# Reading a nanobody interface with a bacterial dehydrogenase

The target is a short-chain dehydrogenase/reductase (SDR) from Burkholderiaceae. The site is a mostly helical patch of its surface, where small and hydrophobic side chains lie among longer polar and charged ones.

Target sequence: MSNLEGKVAVVTGGTGGIGKGVALQLAAAGATVVISGRSVAKADAVLAELRQSGATADFIAGDVRSKDDMTALAEETASRYGGIDIVVANAGGNDDEARSPQVRGPFVEIDLARVAAVVAENTSAKLLPVQAALPFMRPRGGGSVIFLTSEGGRVPTPGQTAVSTFAGGLIRASKVIARELARDRIRVNCVCVTVVRDSPSWEAVFGEASKVSEHHRKQYEKIVAGCPLGVAAPTDIGRVVAFLASDESAYLTGATLSPTGGLTIH

Starting nanobody (VHH) sequence: QLQLVESGGGLVQAGGSMRLSCAASRNIDDYSVGWHRQAPGKQRELVAFIYKGDTYYADSVKGRFTISRDNTKNTVYLQMNSLKVEDTAVYYCAAFDFEEVKMYWGQGTQVTVSS

In silico complex, binder last:
């Protein structure tokens, strides 16, 4: 298990799904974990689990699309815990709109004005928390930034023009940011996920009251069947993130990892 | 799979005492074992935990509740004294596995404190 004792981590979108799995894994590795999100109620449940693991854990409410909120998140984290070592940019900008048939669907049918808005929102959501954290990472003498995004940024999936745009763009941007921040000894890496159990997407497709089209469900069933190592749990992604957060990956920056259980090969 | 079974819940008058038990299906020496509770209309909250002799208590129960462990019986206890109506909830035993990074949950036991 990676050792993160003495490290302070911020996880955006840490109140459920992949973000919760990441938070639990970082806490189990010894990090102080600050989760962010919009729901106080969901946060309280995750904090209880983090604290039972013996970790110092905290929640700071915030909207990842708000510069002021992300500034406050970083400032308050540093005030409480002395600085920031790890930033996991996991929260998306507008997941409901990104799943809308006018955004996710055949290129000839989608609404490009709405696609452009989703691209802007998801890009800002990933970048703002990282930019806000930098003044508190630099004094620590280094750090690790992990962007979580979609495998749709690396492989073409029908219906994913918007996802391909913001995920592909984020992958490239992460390499630019990695080169710029290397002088501060801050590493920047990207993790591209596919279907993950117990995520909002998983629940939308396979939950008790599935509300997705038959086409959407069949697409997910093919993905599940196509993972030689099985479908990931949030903790499978969390272990990759913990490795990238730790000194065990000290020579890795500008990398993009696809923990897809063998669904995709790069 | 680790299984956890709670017992000891029921009805008690305010000011009374009650002891909850959490029996594990196997050795739990390396687990953080704790109690969570969920009152009607509220979110589940951590009440107390024990890990290798270290204990934690939520502020709302400090001085009234005591968590303890009997490793020869693979059992964790929650002694609840000076019970208040606000302590009414379903109480869940939970064990955190540091190797798998996974929380195991019991089915819960109802505690009702009447005035």
């Amino acid at each position: 298990m990676s050792n993160l004792e003495g490290k302070v981590a911020v996880v955006t979108g840490g109140t459920g799904g992949i973000g919760k799995g990441v938070a639990l894994q970082l806490a189990a590795a010894g990090a102080t974990v600050v989760i962010s999100g919009r729901s106080v109620a969901k946060a309280d449940a995750v904090l209880a689990e983090l604290r039972q693991s013996g970790a110092t854990a905290d929640f700071i409410a915030g909207d990842v699309r708000s510069k002021d909120d992300m500034t406050a998140l970083a400032e308050e984290t540093a005030s409480r815990y002395g600085g920031i070592d790890i930033v996991v940019a996991n929260a998306g900008g507008n997941d409901d709109e990104a799943r809308s048939p006018q955004v996710r669907g055949p290129f000839v049918e989608i609404d490009l004005a709405r696609v452009a808005a989703v691209v802007a929102e998801n890009t800002s959501a990933k970048l703002l928390p990282v930019q806000a954290a930098l003044p508190f990472m630099r004094p620590r003498g280094g750090g690790s930034v992990i962007f979580l995004t979609s495998e749709g940024g690396r492989v073409p999936t029908p219906g994913q023009t918007a996802v391909s745009t913001f995920a592909g763009g984020l992958i490239r941007a992460s390499k630019v940011i990695a080169r710029e921040l290397a002088r501060d000894r801050i590493r920047v890496n990207c993790v591209c996920v596919t279907v993950v159990r117990d995520s909002p997407s998983w629940e939308a497709v396979f939950g008790e009251a599935s509300k997705v089209s038959e086409h959407h469900r069949k697409q997910y069933e093919k993905i599940v069947a196509g993972c030689p190592l099985g479908v990931a749990a949030p903790t499978d992604i969390g272990r990759v993130v913990a490795f990238l957060a730790s000194d065990e990956s000290a020579y890795l920056t500008g990398a993009t990892l696809s923990p897809t259980g063998g669904l995709t090969i790069h | 799979q680790l299984q956890l079974v709670e017992s000891g819940g029921g009805l008690v008058q305010a000011g009374g005492s009650m002891r909850l038990s959490c029996a594990a299906s196997r050795n739990i020496d390396d687990y953080s074992v704790g109690w969570h509770r969920q009152a009607p209309g509220k979110q589940r909250e951590l009440v107390a935990f024990i890990y290798k002799g270290d204990t934690y208590y939520a502020d709302s129960v400090k001085g009234r509740f005591t968590i303890s462990r009997d490793n020869t019986k693979n059992t964790v206890y929650l002694q609840m004294n000076s019970l208040k109506v606000e302590d009414t909830a379903v109480y869940y035993c939970a064990a955190f596995d540091f190797e798998e990074v996974k929380m195991y949950w019991g089915q819960g036991t109802q505690v009702t404190v009447s005035s």

Residues are numbered sequentially along each chain, without an antibody numbering scheme. Every structure and effect here is computed by a structural model: plausible, but unconfirmed by experiment.

At the start, the binder's Ser32, His36 and Ala94 hydrogen-bond to target Gln52, while its Leu46, Phe49 and Met103 rest against the same residue. Its third complementarity-determining loop, CDR3, also reaches target Leu24, Gln25 and Ala28. Each variant makes one change to the best design so far, called the template, and is compared with it.

## 1. Aspartate in place of Glu100

What happens when an acidic side chain in CDR3 is shortened by one carbon? Aspartate is predicted to strengthen binding and joins the template. Both acids only graze target Thr235 and Arg239. A negative charge suits the neighbourhood of an arginine, but both carry one, so the contacts do not explain the gain.

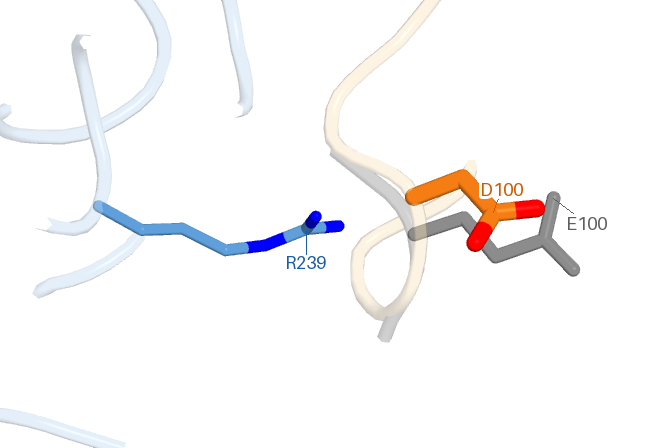
Aspartate (orange) in place of the binder's Glu100 (gray), with target Arg239 in blue. The close-ups each come from a single predicted structure, whose polar contacts are dashed; the text follows the consensus of the predictions, so the two can differ.

## 2. Threonine in place of Met103

How does threonine fare further along CDR3? It is predicted to weaken binding greatly, so methionine stays. The binder's Met103 lies against target Glu49 and Gln52, whereas the variant cannot be placed reliably on the target. Short, branched threonine probably lacks the reach to cover the carbon stems of those side chains.

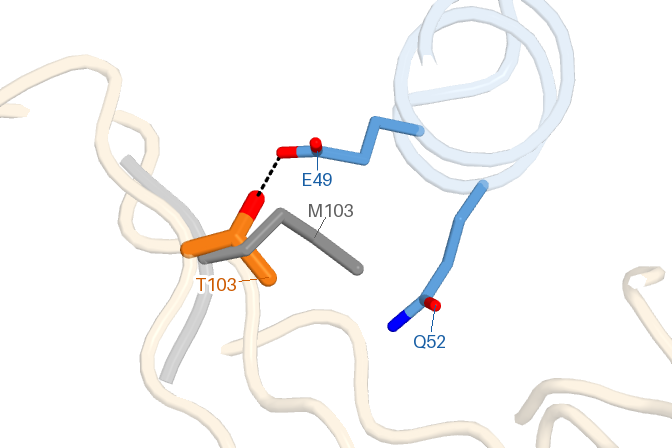
Threonine in place of the binder's Met103, with target Glu49 and Gln52.

## 3. Leucine in place of Gly34

What if a glycine in CDR1 acquires a hydrophobic side chain? The predicted effect is strongly negative, and the template is unchanged. Glycine just brushes target Gln52, and with leucine no dependable binding arrangement emerges. Having no side chain may be how glycine leaves room for the glutamine.

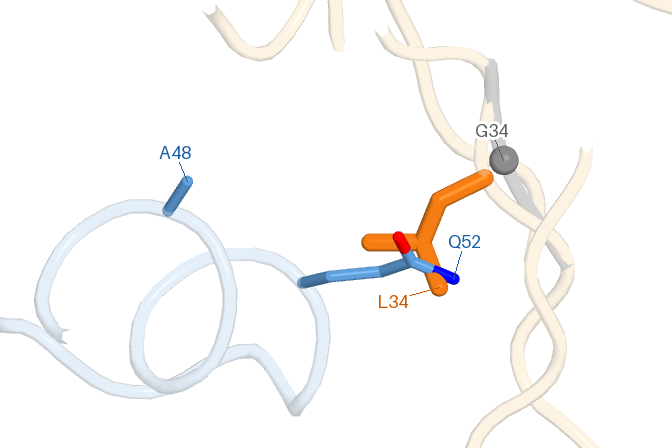
Leucine in place of the binder's Gly34, overlaid on the template's pose with target Ala48 and Gln52.

## 4. Tryptophan in place of Phe98

What does a larger aromatic ring do in CDR3? This variant is a far poorer predicted binder and is set aside. Phenylalanine sits against target Ser53, while tryptophan leaves the binder's placement uncertain. Serine is small, so the ring probably lies near the target's backbone, which cannot easily yield to extra bulk.

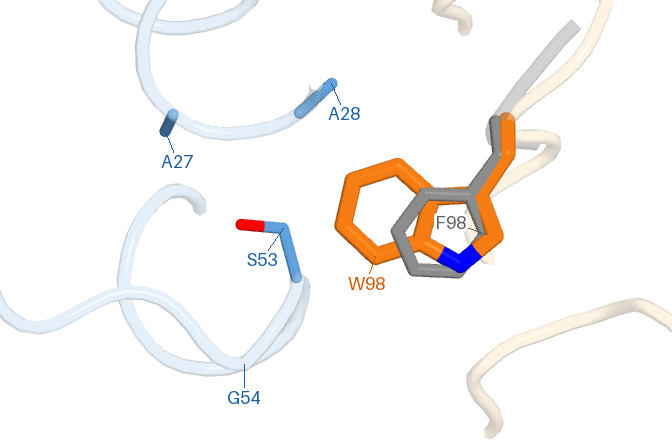
Tryptophan in place of the binder's Phe98, overlaid on the template's pose with target Ala28, Ser53 and Gly54.

## 5. Tryptophan in place of Val101

And tryptophan for a valine in the same loop? It is predicted to diminish binding sharply, so valine remains. Valine nestles among target Leu24, Gln25, Ala28 and Thr235, but the variant yields no trustworthy complex. The likely reason is size: this partly hydrophobic patch suits a compact side chain and has little room for a double ring.

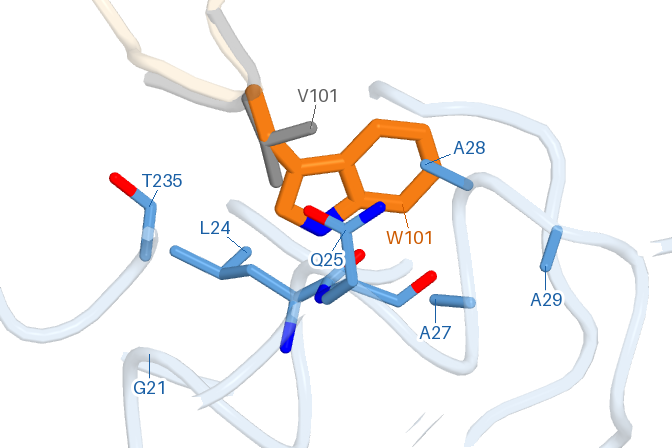
Tryptophan in place of the binder's Val101, overlaid on the template's pose with target Leu24, Gln25, Ala28 and Thr235.

## 6. Valine in place of Phe49

What follows when a CDR2 ring gives way to a smaller hydrophobic group? Valine is predicted to weaken binding severely and is dropped. Phenylalanine leans on target Gln52, and with valine the model settles on no clear orientation. Hydrophobicity alone seems insufficient, perhaps because valine lacks the ring's reach and flat face.

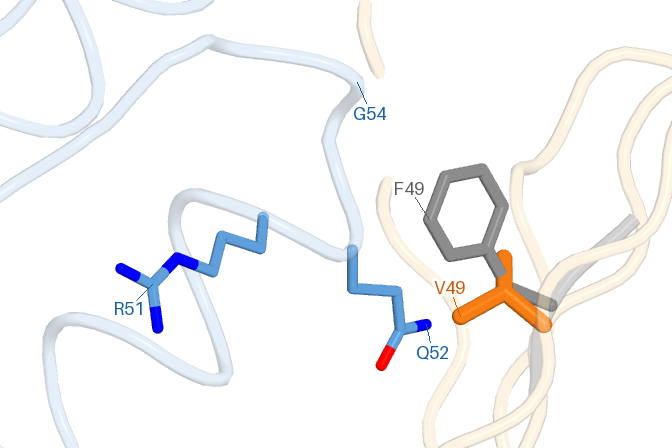
Valine in place of the binder's Phe49, with target Arg51, Gln52 and Gly54.

## 7. Leucine in place of Ala94

How does the base of CDR3 respond to leucine? The predicted effect is large and negative, so alanine is kept. The binder's Ala94 hydrogen-bonds to target Gln52 through its backbone, and the variant has no reliable docked position. Leucine offers the same backbone atoms, which suggests that its bulk disturbs the geometry around that bond.

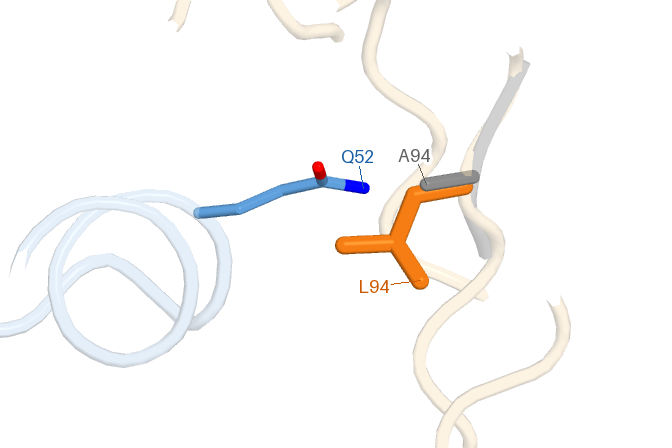
Leucine in place of the binder's Ala94, overlaid on the template's pose with target Gln52.

## 8. Asparagine in place of Gly34

What about a polar side chain at the CDR1 glycine? Asparagine makes a much poorer predicted binder, and glycine stays. An amide could in principle hydrogen-bond to target Gln52, which glycine only skims, yet no convincing complex forms in the model. Since leucine fares similarly, space is a likelier constraint than polarity.

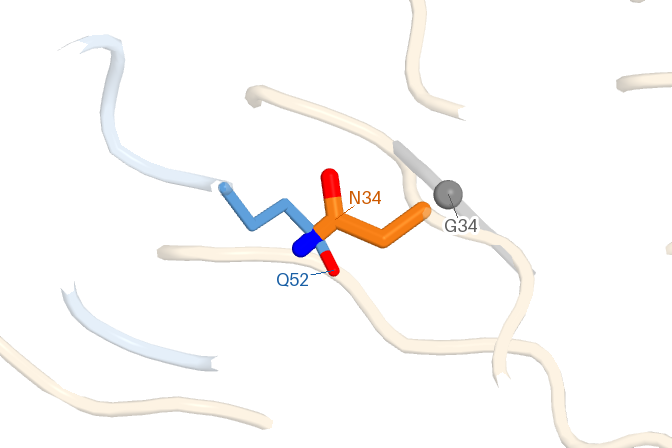
Asparagine in place of the binder's Gly34, overlaid on the template's pose with target Gln52.

## 9. Tyrosine in place of Ala94

What do a ring and a hydroxyl bring to the base of CDR3? Tyrosine is predicted to diminish binding greatly and is not retained. The template's backbone hydrogen bond to target Gln52 gives way to an interface too uncertain to read. As with leucine, crowding is the plausible cause.

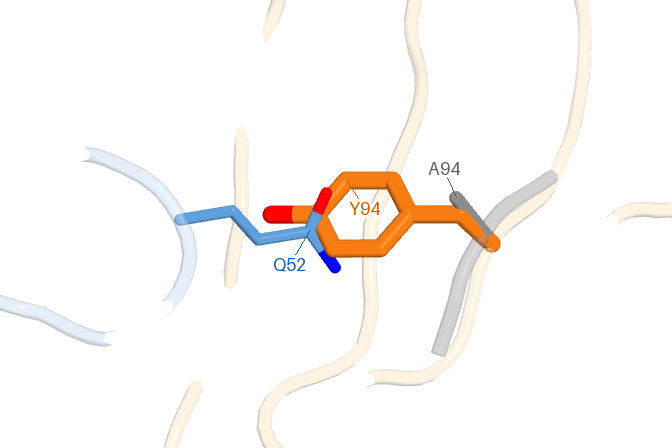
Tyrosine in place of the binder's Ala94, overlaid on the template's pose with target Gln52.

## 10. Aspartate in place of Phe49

How does a negative charge fare at this CDR2 position? The predicted effect is strongly negative, and phenylalanine remains. Target Arg51 is nearby as a possible partner, but the model cannot seat the variant with confidence. Any charge attraction apparently fails to make up for the ring's contact with target Gln52.

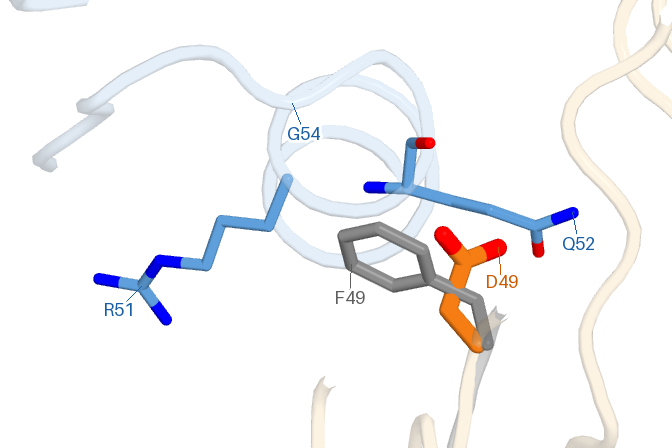
Aspartate in place of the binder's Phe49, overlaid on the template's pose with target Arg51, Gln52 and Gly54.

## 11. Isoleucine in place of Tyr51

What if another CDR2 aromatic becomes aliphatic? Isoleucine is predicted to boost binding and is carried forward. Tyrosine has no consistent contact with the target, while isoleucine lightly meets target Ser53.

Elsewhere, the binder's Phe49 gains contact with target Arg51, while its Leu46, Val101 and Trp105 lose contact with target Ala48, Ala28 and Glu49, respectively. The smaller residue may let CDR2 settle closer, though this mixed exchange leaves the cause uncertain.

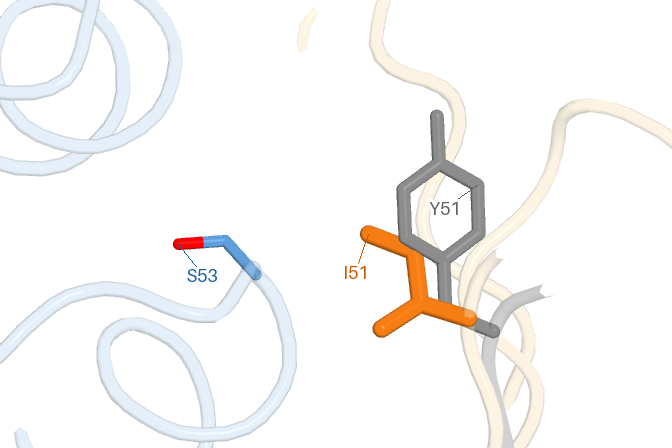
Isoleucine in place of the binder's Tyr51, with target Ser53.

## 12. Leucine in place of Ala95

What does leucine do at the second alanine of CDR3? It is predicted to weaken binding substantially, so the template stands. Either residue makes only glancing contact with target Gln52, but in the variant the binder's Leu46 no longer rests on that glutamine. The added volume may act indirectly, shifting the surrounding side chains.

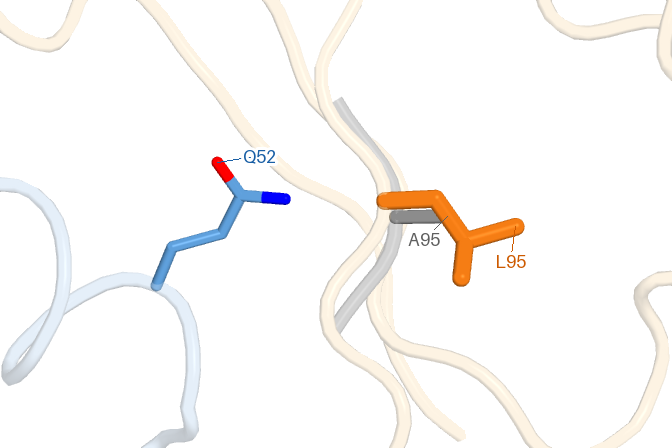
Leucine in place of the binder's Ala95, with target Gln52.

## 13. Lysine in place of Asp54

What comes of reversing a charge in CDR2? The lysine variant is a better predicted binder and becomes the template. Neither residue keeps a steady hold on the target, so direct contacts offer no explanation. Longer-range electrostatics or the loop's preferred shape could be responsible.

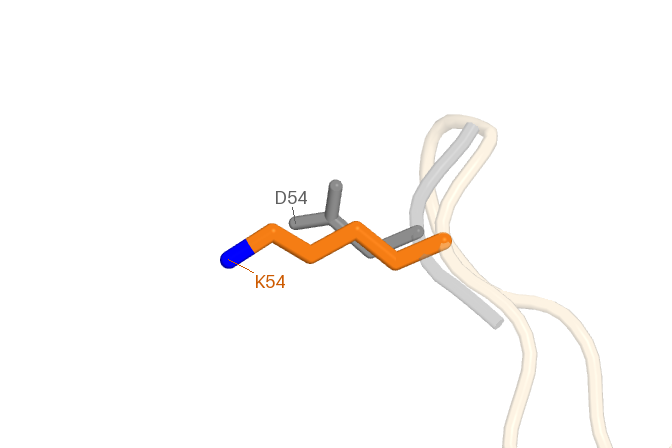
Lysine in place of the binder's Asp54, with no target residue near enough to draw.

## 14. Glutamate in place of Asp100

What happens if the original acid returns to CDR3 now? The predicted effect is roughly neutral, and aspartate stays. Both residues again sit at the fringe of target Thr235 and Arg239. The earlier preference for aspartate may therefore depend on the rest of the binder, and should not be taken as a rule.

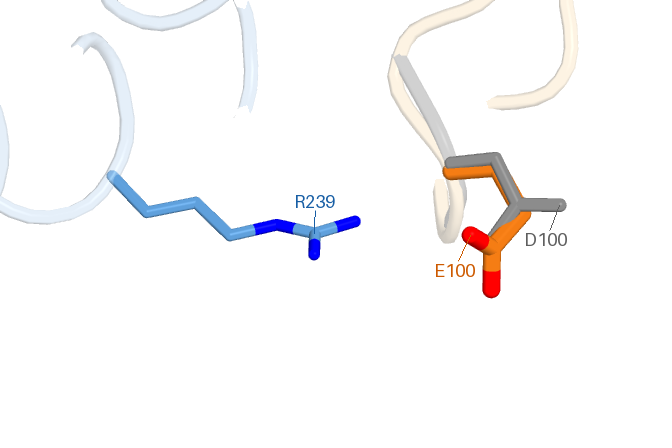
Glutamate in place of the binder's Asp100, with target Arg239.

## 15. Isoleucine in place of Val101

How does one extra carbon affect this CDR3 position? Predicted binding is essentially unchanged, and the template keeps valine. Both side chains press against target Leu24 and Gln25. Taken with the tryptophan result, this suggests that the patch accepts modest growth without rewarding it.

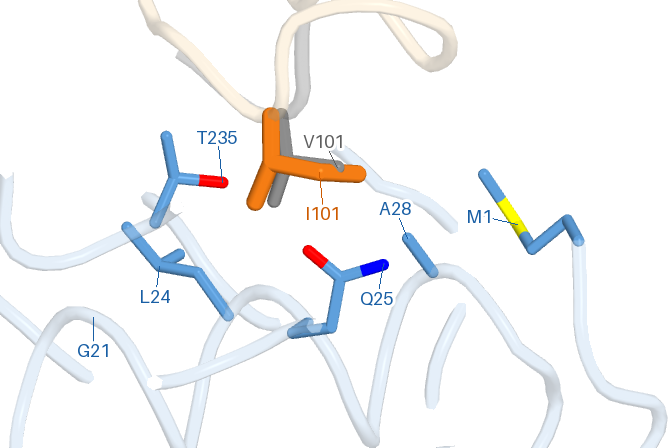
Isoleucine in place of the binder's Val101, with target Leu24, Gln25, Ala28 and Thr235.

## 16. Lysine in place of Phe49

What about a long, positive side chain for the CDR2 phenylalanine? Lysine is predicted to diminish binding steeply and is discarded. In this template the ring spans target Arg51, Gln52 and Gly54, whereas the variant finds no well-defined position. Lysine probably covers that surface poorly, and its charge may repel the arginine.

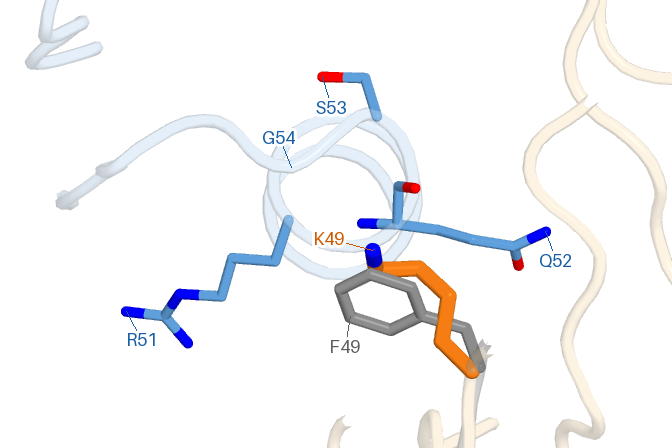
Lysine in place of the binder's Phe49, overlaid on the template's pose with target Arg51, Gln52 and Gly54.

## 17. Proline in place of Phe49

And what does proline's small, rigid ring do here? It gives a poorer predicted binder, so phenylalanine is retained. Broad contact with target Arg51, Gln52 and Gly54 shrinks to a faint touch on Gln52, and the binder's Phe96 and Phe98 both lose target Ala28. Its Ile51 does pick up target Gln52 and Gly54, which may be why the penalty is milder than for the other replacements.

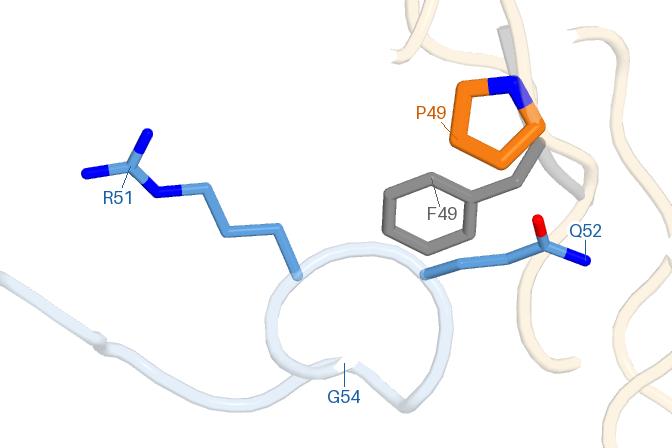
Proline in place of the binder's Phe49, with target Arg51, Gln52 and Gly54.

## The resulting design

The best design has isoleucine in place of Tyr51, lysine in place of Asp54 and aspartate in place of Glu100. It is a far better predicted binder than the start, with an interface modelled at moderate confidence.

Final sequence: QLQLVESGGGLVQAGGSMRLSCAASRNIDDYSVGWHRQAPGKQRELVAFIIKGKTYYADSVKGRFTISRDNTKNTVYLQMNSLKVEDTAVYYCAAFDFEDVKMYWGQGTQVTVSS

Compared with the start, the binder's Phe49 also covers target Arg51 and Gly54, its Phe98 reaches target Ala28, and its Glu99 backbone hydrogen-bonds to target Arg239. Its Leu46 and Trp105 again touch target Ala48 and Glu49, respectively.

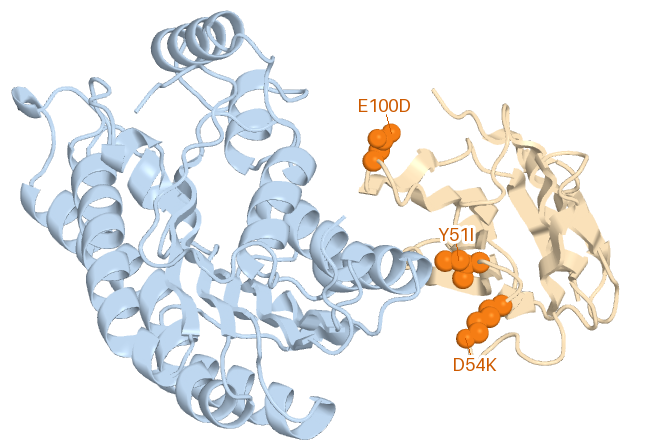
The whole final complex, with the target pale blue, the binder pale orange and the side chains that differ from the start as orange spheres.

## What does this target want from a binder?

The predictions favor a close-fitting enclosure for target Gln52. On the binder, that means hydrogen bonds from Ser32, His36 and the Ala94 backbone, an aromatic face at Phe49, a long, flexible side chain at Met103, and very small residues at Gly34, Ala94 and Ala95. Beside this core, they favor phenylalanine at binder position 98 and valine or isoleucine at 101. The binder's Ser32, His36, Gln43, Leu46, Phe96, Glu99 and Trp105 all make contacts, but their alternatives are untested.

The predicted gains come from the binder's periphery: isoleucine at 51, lysine at 54 and, less consistently, aspartate at 100. In the binder's central contacts, the predictions argue against enlarging positions 34, 94 or 95, putting tryptophan at 98 or 101, shortening Met103 to threonine, or trading the Phe49 ring for a small or charged side chain.